The starting design is a 90-residue minibinder directed at a tail protein from a viral metagenome. It sits with its first helix laid across the target's helical surface, and its second helix touches the edge of that site. All the structures and outcomes here are computed predictions, and none comes from an experiment.

Target sequence: MMIKGLGLSETKDYISEYDKGVEKTTWKIGVLDSDIFDLVGGNVLNRLSAMTEVVRFGLKGFANFKDNSGNEITFHTTNRIIGAVTYKIVADSIMKVIPPEIKYELANEIIKLSQLSEQEIKN

Starting binder: MRPGETEEERRARLARMARLIQAFHILQGEHIARKARRGEPVPFDGSEEAIVGELRASLRAEGLEYIDDEELRRRARAVRERIRRELRRR

Structure prediction before any mutation:
């Protein structure tokens, strides 16, 4: 059996361990490319905003996410150009409504996926 | 405070958030170590006090003041030693 990491276009579904709902929110997370990983994962030690940026670049979608009124929130992105590359990033309107503890969970999971994928690619 | 949340539930939630922030800082330290291995400039001063200070400031900004000072220092030393180990490989 061959061990393979996730490709840059691959995603993984994640459910918070603290989600107690009947219809659980499913978060779709992906791997950061190496340039983004360098930018948000280690350029400035101890910057709290780095966790938010990890989610902004690495969250690729979600299902069953509702606002305080029970209305479904629709995932959408905006474009950010860095160098010669255009990235689809999570829109500010979405980032503002994700609970902080969920953003912190997602940031750690995205970084873990990115570190594993980077390791396997280099091997 | 969230509606209907007990004090024990609040304390558990805040402790979880603090642990998530700490875990992220360890992952950042590993990334800094990899940059050092690649020969890239690394603006790391190496001071335990600086790392503890930044982590405490990050936790305080989120209202997460429950972290044991001894635990903060233990984590800062682990990050520092990981980075120092990678720098010695160069």
């Amino acid at each position: 059996m061959m061990i393979k990491g996730l490709g840059l276009s691959e995603t993984k579904d994640y459910i918070s361990e603290y989600d107690k709902g009947v219809e659980k929110t499913t978060w779709k997370i992906g791997v950061l490319d190496s340039d983004i990983f360098d930018l948000v994962g280690g350029n400035v030690l101890n910057r709290l905003s780095a966790m938010t940026e990890v989610v902004r670049f690495g969250l690729k979608g979600f299902a069953n996410f509702k606002d305080n009124s029970g209305n479904e929130i629709t995932f959408h992105t905006t474009n950010r150009i860095i160098g010669a590359v255009t990235y689809k990033i999570v829109a500010d309107s979405i980032m503002k409504v994700i609970p902080p503890e969920i953003k912190y969970e997602l940031a750690n999971e995205i970084i873990k996926l990115s570190q594993l994928s980077e390791q396997e690619i280099k091997n | 405070m969230r509606p209907g949340e007990t004090e024990e539930e609040r304390r558990a939630r805040l402790a979880r958030m603090a642990r998530l922030i700490q875990a992220f800082h360890i992952l950042q330290g590993e990334h800094i170590a990899r940059k050092a291995r690649r020969g890239e400039p690394v603006p790391f001063d190496g001071s335990e006090e600086a790392i503890v200070g930044e982590l405490r400031a990050s936790l305080r900004a989120e209202g997460l003041e429950y972290i044991d000072d001894e635990e903060l220092r233990r984590r800062a030393r682990a990050v520092r030693e990981r980075i120092r180990r990678e720098l010695r490989r160069r």

The binder's Met17, Leu20, Ile21 and Glu62 gather around target Tyr104, while Phe24 rests in a largely nonpolar patch formed by target Ala50, Met51, Val54, Ala107 and Ile111. Farther along, binder Leu27 touches target Ile111, and His31 meets target Phe37 and Asp38. Each mutant is built on the running best and compared with it, beginning with this design.

## Mutant 1: position 13

For Arg13→Phe, the computed result is weaker binding. Arg13, in the first helix, only grazes target Glu101, yet the mutant has no reliable placement on the target. An arginine may offer a favorable charge near that acid, which phenylalanine cannot supply.

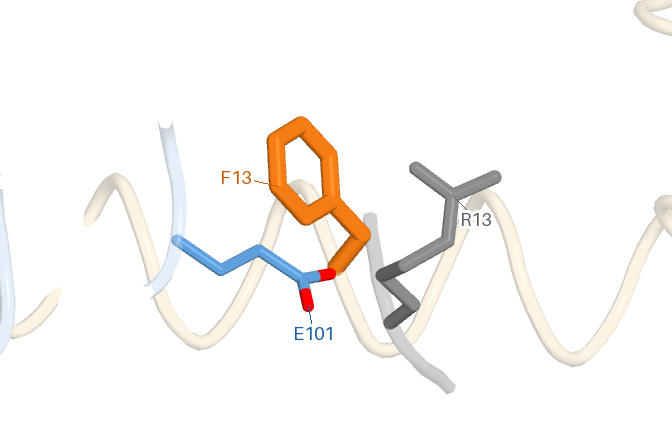
Arg13→Phe beside target Glu101, with the old side chain gray, the new one orange and target residues blue. In every panel, a dashed line is a polar contact in that particular model; the text follows the consensus of the predictions, so the two can differ.

## Mutant 2: positions 24, 28 and 44

Phe24→Leu with Gln28→Arg and Phe44→Tyr is predicted to be worse than the running best, and its docking is uncertain. Leucine may underfill the patch that Phe24 occupies, and Arg28 would bring a positive charge near target Arg47. Loop residue Phe44 has no lasting contact to lose. The three effects cannot be separated.

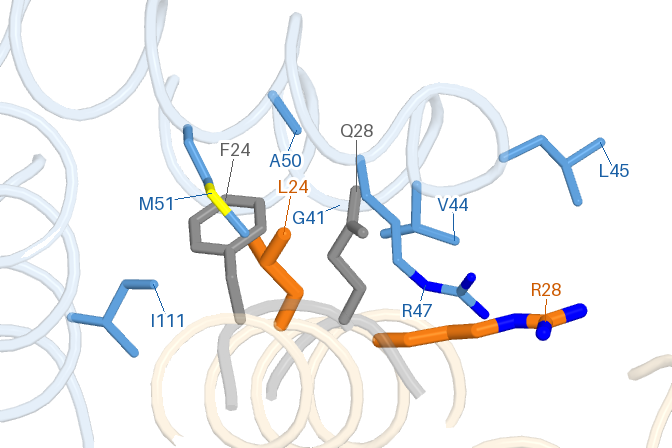
Phe24→Leu and Gln28→Arg, with target residues including Arg47, Met51 and Ile111.

## Mutant 3: position 44

The predicted verdict on Phe44→Met is reduced binding. The mutant settles into no dependable position, although the original ring makes no steady contact with the target. The contacts do not explain this result, though the ring might support the binder's own loop.

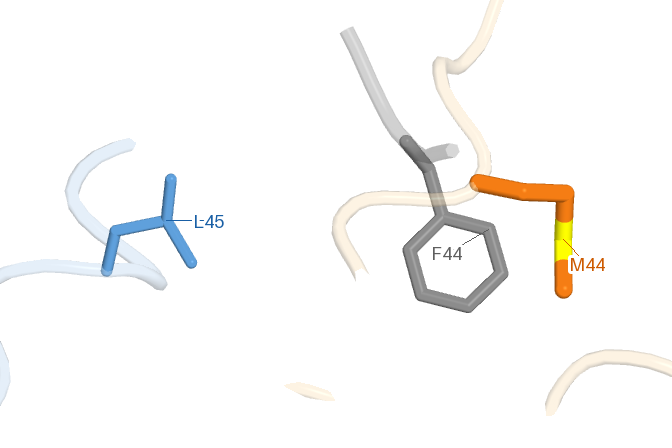
Phe44→Met near target Leu45.

## Mutant 4: position 23

Ala23→Glu has a positive binding outlook in the model. Alanine at this first-helix position hardly reaches target Asn108. Glutamate lies against it, hydrogen-bonds to it and forms a salt bridge with target Lys112. The longer, acidic side chain appears to recruit polar partners that alanine leaves unused. This mutant becomes the running best.

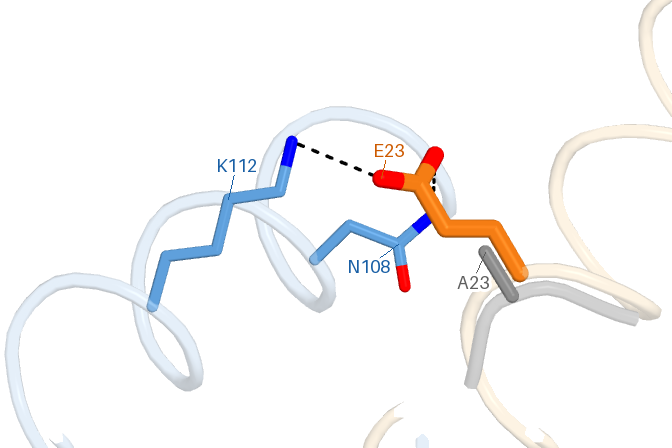
Ala23→Glu with target Asn108 and Lys112.

## Mutant 5: position 17

Weaker binding is computed for Met17→Phe. Methionine fits against target Glu101 and Tyr104, whereas the phenylalanine version cannot be placed with confidence. Both side chains are nonpolar, so shape is the likelier problem: a flexible chain can bend around Tyr104 in ways a rigid ring cannot.

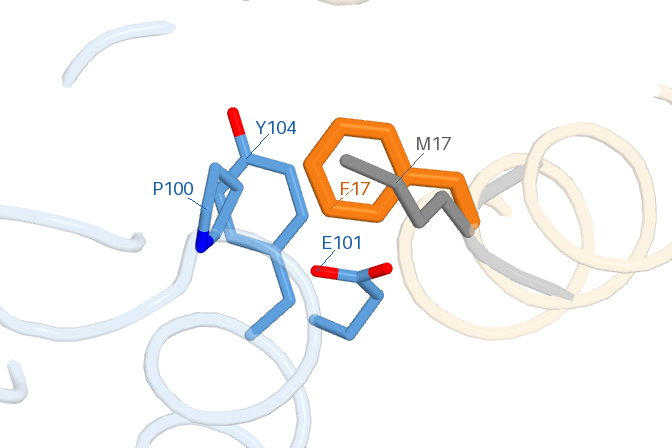
Met17→Phe beside target Pro100, Glu101 and Tyr104.

## Mutant 6: positions 20, 44 and 62

Against the running best, Leu20→Glu with Phe44→Arg and Glu62→Leu is predicted to do worse. No trustworthy arrangement emerges. Leu20 and Glu62 both border target Tyr104, and in the running best Phe44 touches target Val44. Glu20 would put an acid beside target Glu105, a plausible penalty, but any of the replacements could contribute.

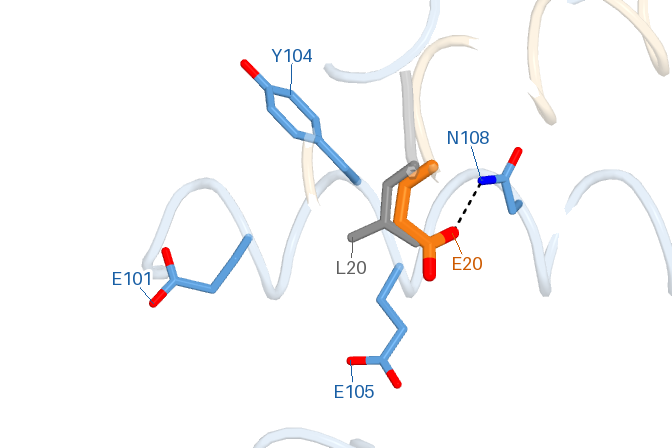
Leu20→Glu among target Glu101, Tyr104, Glu105 and Asn108.

## Mutant 7: position 28

The model's verdict on Gln28→Val is improved binding. Glutamine, in the first helix, hydrogen-bonds to the backbone of target Val40 and touches target Val44. Valine gives up the bond and nestles against target Gly41 and Val44. A compact nonpolar group seems to suit this surface, where glycine allows a close approach. Val28 joins Glu23 in the running best.

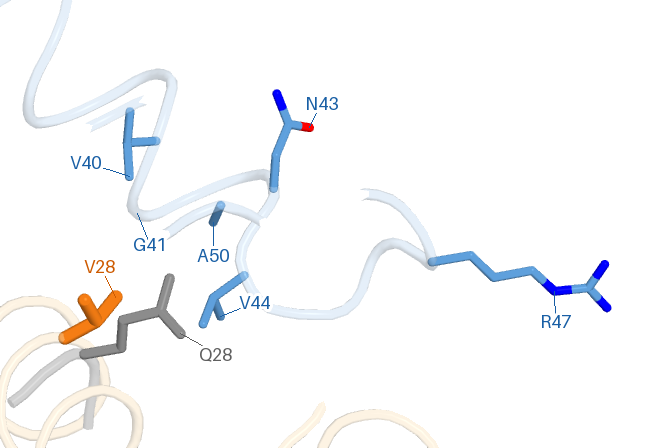
Gln28→Val with target residues including Val40, Gly41 and Val44.

## Mutant 8: position 54

The predicted outlook for Glu54→Gln is negative. Both side chains lean on target Leu45 from the second helix, and binder Phe24 even gains a contact with target Asn108. These contacts do not account for the decline. Losing a negative charge in the vicinity of target Arg47 is one possible cause.

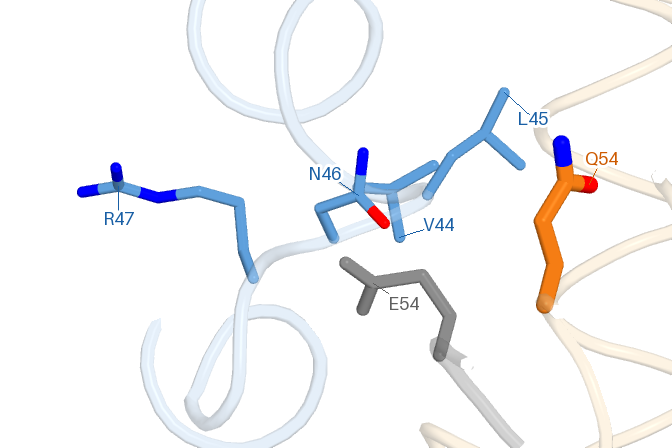
Glu54→Gln near target Val44, Leu45, Asn46 and Arg47.

## Mutant 9: position 21

Ile21→Met is computed to bind much more weakly. Methionine keeps isoleucine's contact with target Tyr104 and also reaches target Met51. Elsewhere, however, binder Arg13 leaves target Glu101, and Glu23 loses its hydrogen bond to target Asn108. The longer side chain may shift the helix, so an added local contact need not improve the whole interface.

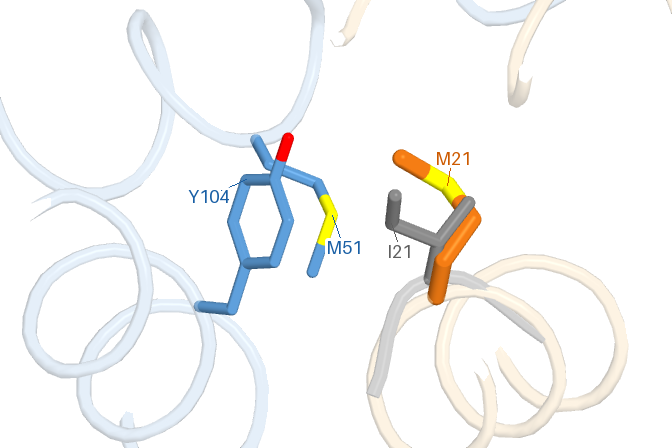
Ile21→Met with target Met51 and Tyr104.

## Mutant 10: positions 27, 51 and 54

Leu27→Ser with Ile51→Val and Glu54→Gln falls far below the running best in the prediction, with no convincing bound position. Leu27 covers target Asn108, Ile111 and Lys112, a surface serine is probably too small and polar to fill. Binder Ile51 has no steady target contact. Since Glu54→Gln is already unfavorable alone, the loss cannot be assigned wholly to serine.

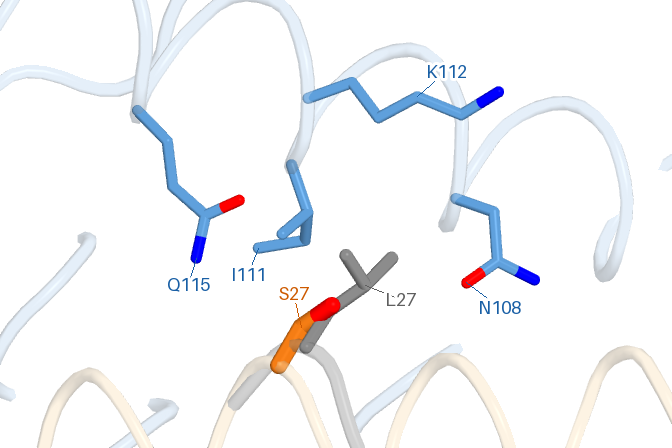
Leu27→Ser facing target Asn108, Ile111, Lys112 and Gln115.

## Mutant 11: positions 3, 21 and 31

The computed verdict on Pro3→Glu with Ile21→Met and His31→Gln is greatly reduced binding. Loop position 3 forms no lasting contact in either version, and Met21 again reaches target Met51. Gln31 stays against target Phe37, adds Gln115 and trades histidine's hydrogen bond with Asp38 for one with Glu118. Ile21→Met produces a large drop by itself, so this mutant says little about Gln31.

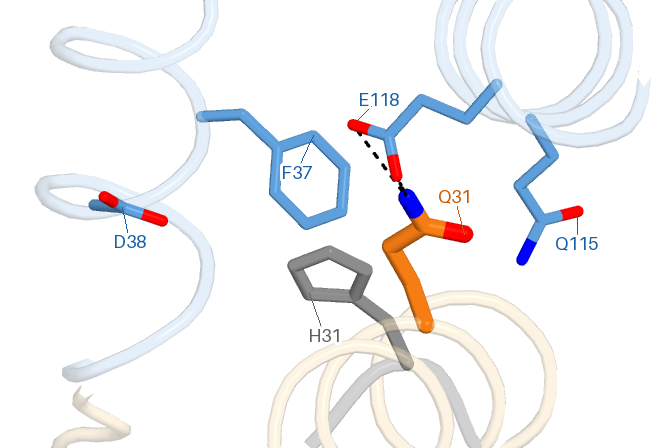
His31→Gln with target Phe37, Asp38, Gln115 and Glu118.

## Mutant 12: positions 43, 54 and 62

Pro43→Glu with Glu54→Gln and Glu62→Ala has a strongly positive predicted outlook. Ala62, in the second helix, gives up glutamate's hydrogen bond to target Tyr104 but touches both that ring and target Leu48. Loop position 43 lets go of target Gly42, and position 54 moves from target Leu45 to a faint contact with Arg47. Binder Phe24, His25 and Val28 all gain contact with target Arg47, while Phe24 loses its backbone hydrogen bond with Asn108.

The binder appears to reseat itself, perhaps because a small nonpolar residue at 62 fits better beside Leu48. No replacement can take the credit individually, and Glu54→Gln alone was unfavorable. All three pass into the running best.

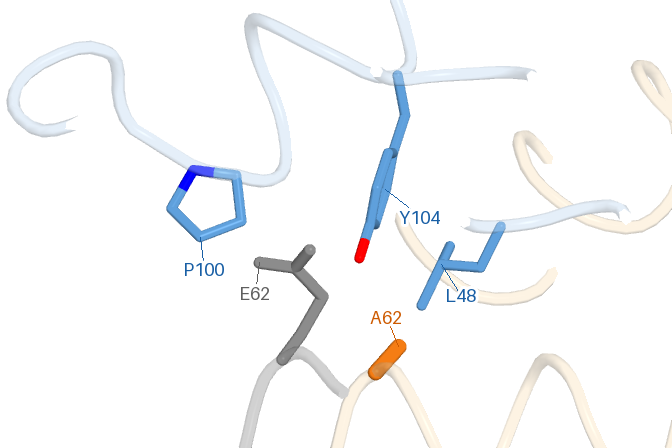
Glu62→Ala beside target Leu48, Pro100 and Tyr104.

## Mutant 13: positions 16, 25 and 27

For Arg16→Lys with His25→Tyr and Leu27→Lys, the calculation gives weaker binding. Lys16 keeps target Tyr18 and adds a salt bridge to target Glu17, while position 25 switches from target Arg47 to Val44. Lys27 hydrogen-bonds to target Asn108 but no longer lies against Lys112. Binder Glu23 loses its hold on both Asn108 and Lys112. That loss may outweigh the new contacts, though its cause is not isolated.

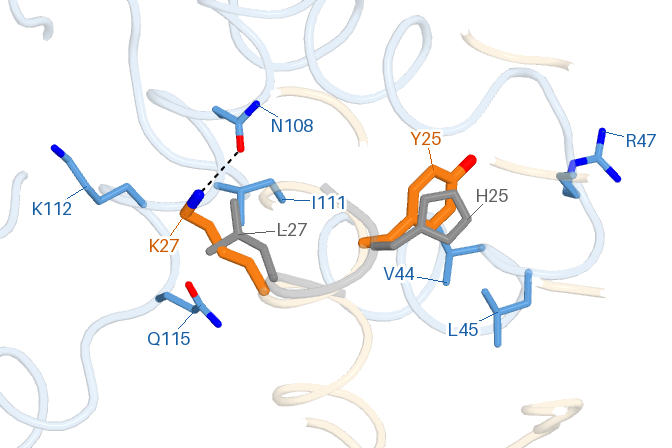
Leu27→Lys and His25→Tyr, with target residues including Val44, Arg47, Asn108 and Lys112.

## Mutant 14: position 20

Leu20→Gln is predicted to be about equivalent to the running best. Glutamine preserves the contacts with target Tyr104 and Glu105 and the backbone hydrogen bond with Asn108. It also touches and hydrogen-bonds to target Tyr18. The new bond may simply offset the cost of burying a polar group. Leu20 stays.

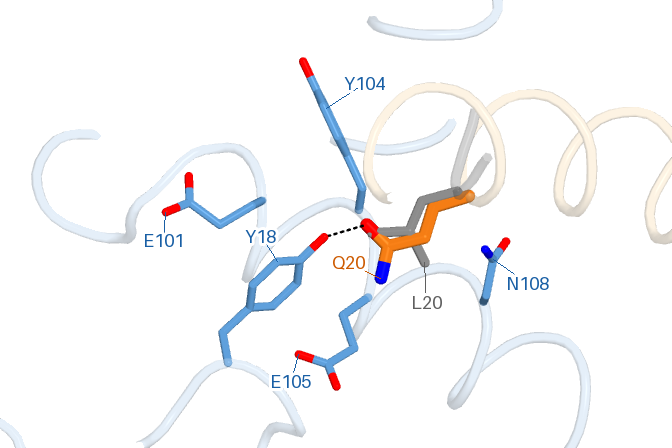
Leu20→Gln with target residues including Tyr18, Tyr104 and Glu105.

## Mutant 15: position 27

The modelled verdict on Leu27→Ala is reduced binding. The backbone hydrogen bond with target Gln115 survives, but the side-chain contacts with target Asn108, Ile111 and Lys112 disappear. Binder Glu23 also loses Asn108 and Lys112, although Phe24 regains its backbone bond with Asn108. Leucine's nonpolar bulk probably both covers this surface and helps keep Glu23 beside its partners.

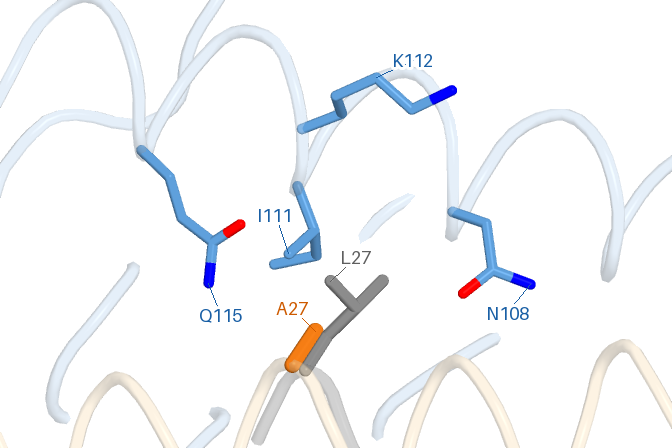
Leu27→Ala opposite target Asn108, Ile111, Lys112 and Gln115.

## Mutant 16: positions 17, 20 and 21

The computed outlook for Met17→Leu with Leu20→Phe and Ile21→Ser is strongly negative, and the model cannot say where the mutant sits. All three original residues touch target Tyr104, with Ile21 also meeting target Leu48. Reshaping two and making the third small and polar probably disrupts their joint fit, but their separate costs are unknown.

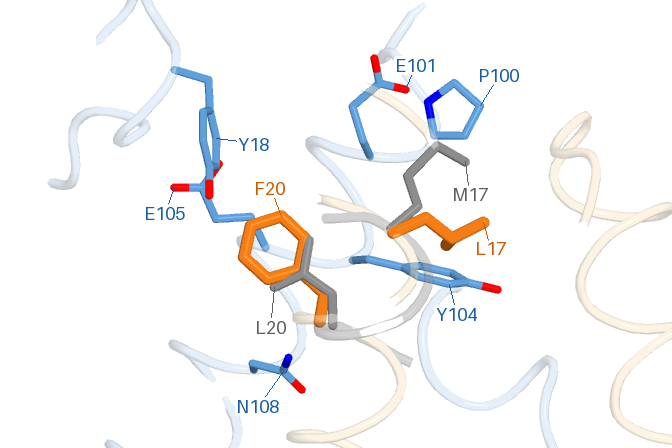
Leu20→Phe and Met17→Leu, with target residues including Glu101, Tyr104 and Glu105.

## Mutant 17: position 21

Much weaker binding is computed for Ile21→Trp. Tryptophan reaches target Met51 but abandons Leu48 and Tyr104. Despite some new contacts elsewhere, binder Phe24 and His25 lose target Arg47, and Glu23 loses its hydrogen bond to Asn108. As with methionine here, a longer side chain seems to disturb the seating of the helix.

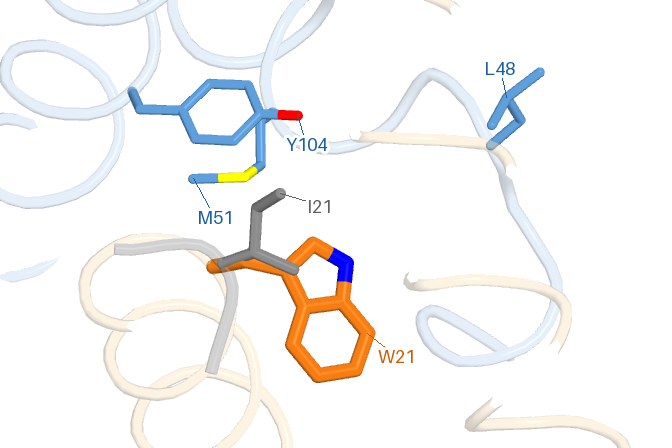
Ile21→Trp with target Leu48, Met51 and Tyr104.

## Mutant 18: position 38

Arg38→Trp comes out roughly level with the running best in the prediction. At the end of the first helix, arginine's salt bridge with target Glu118 gives way to a ring resting against target Lys122. Either the interactions are of similar worth or this peripheral position matters little. Arg38 is retained.

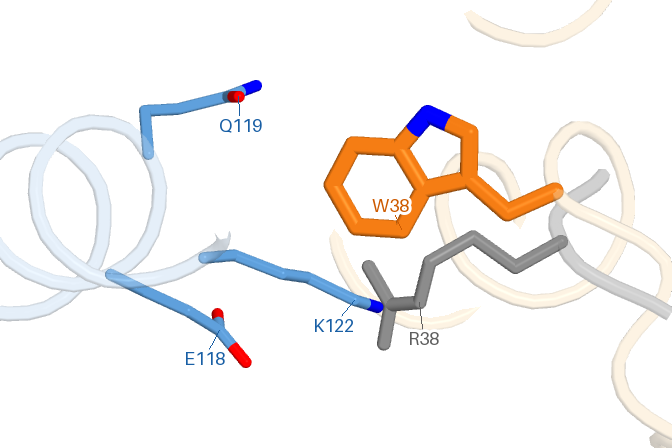
Arg38→Trp near target Glu118, Gln119 and Lys122.

## The final design

The best design overall is mutant 12, carrying Ala23→Glu, Gln28→Val, Pro43→Glu, Glu54→Gln and Glu62→Ala. It is predicted to bind far better than the starting design, and its interface is modelled with confidence.

Final binder: MRPGETEEERRARLARMARLIQEFHILVGEHIARKARRGEPVEFDGSEEAIVGQLRASLRAAGLEYIDDEELRRRARAVRERIRRELRRR

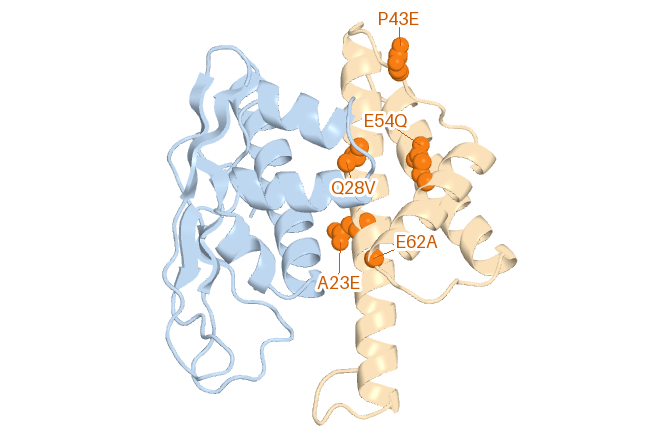
The whole final complex, with the target pale blue, the binder pale orange and side chains that differ from the start as orange spheres.

## What the target wants

The predictions favor a helix with closely fitted nonpolar side chains along its contact face. Around target Leu48 and Tyr104, that means flexible methionine at binder position 17 and compact isoleucine at 21, with leucine or glutamine at 20. Phe24 fills the patch around target Ala50, Met51 and Val54, although it was never replaced alone. Position 27 favors leucine's bulk over target Ile111, and 28 favors a small nonpolar valine beside target Gly41.

Along the edges, the predictions favor glutamate at 23, paired with target Asn108 and Lys112, and arginine over phenylalanine at 13, near target Glu101. His31 holds target Phe37 and Asp38, while position 38 accepts arginine or tryptophan. Alanine at 62 is supported only together with Glu43 and Gln54.

The changes to avoid, by these predictions, are phenylalanine at 17, longer side chains at 21, trimming Leu27 and replacing loop residue Phe44 with methionine. New contacts also deserve caution when they come at the expense of Glu23's hold on the target.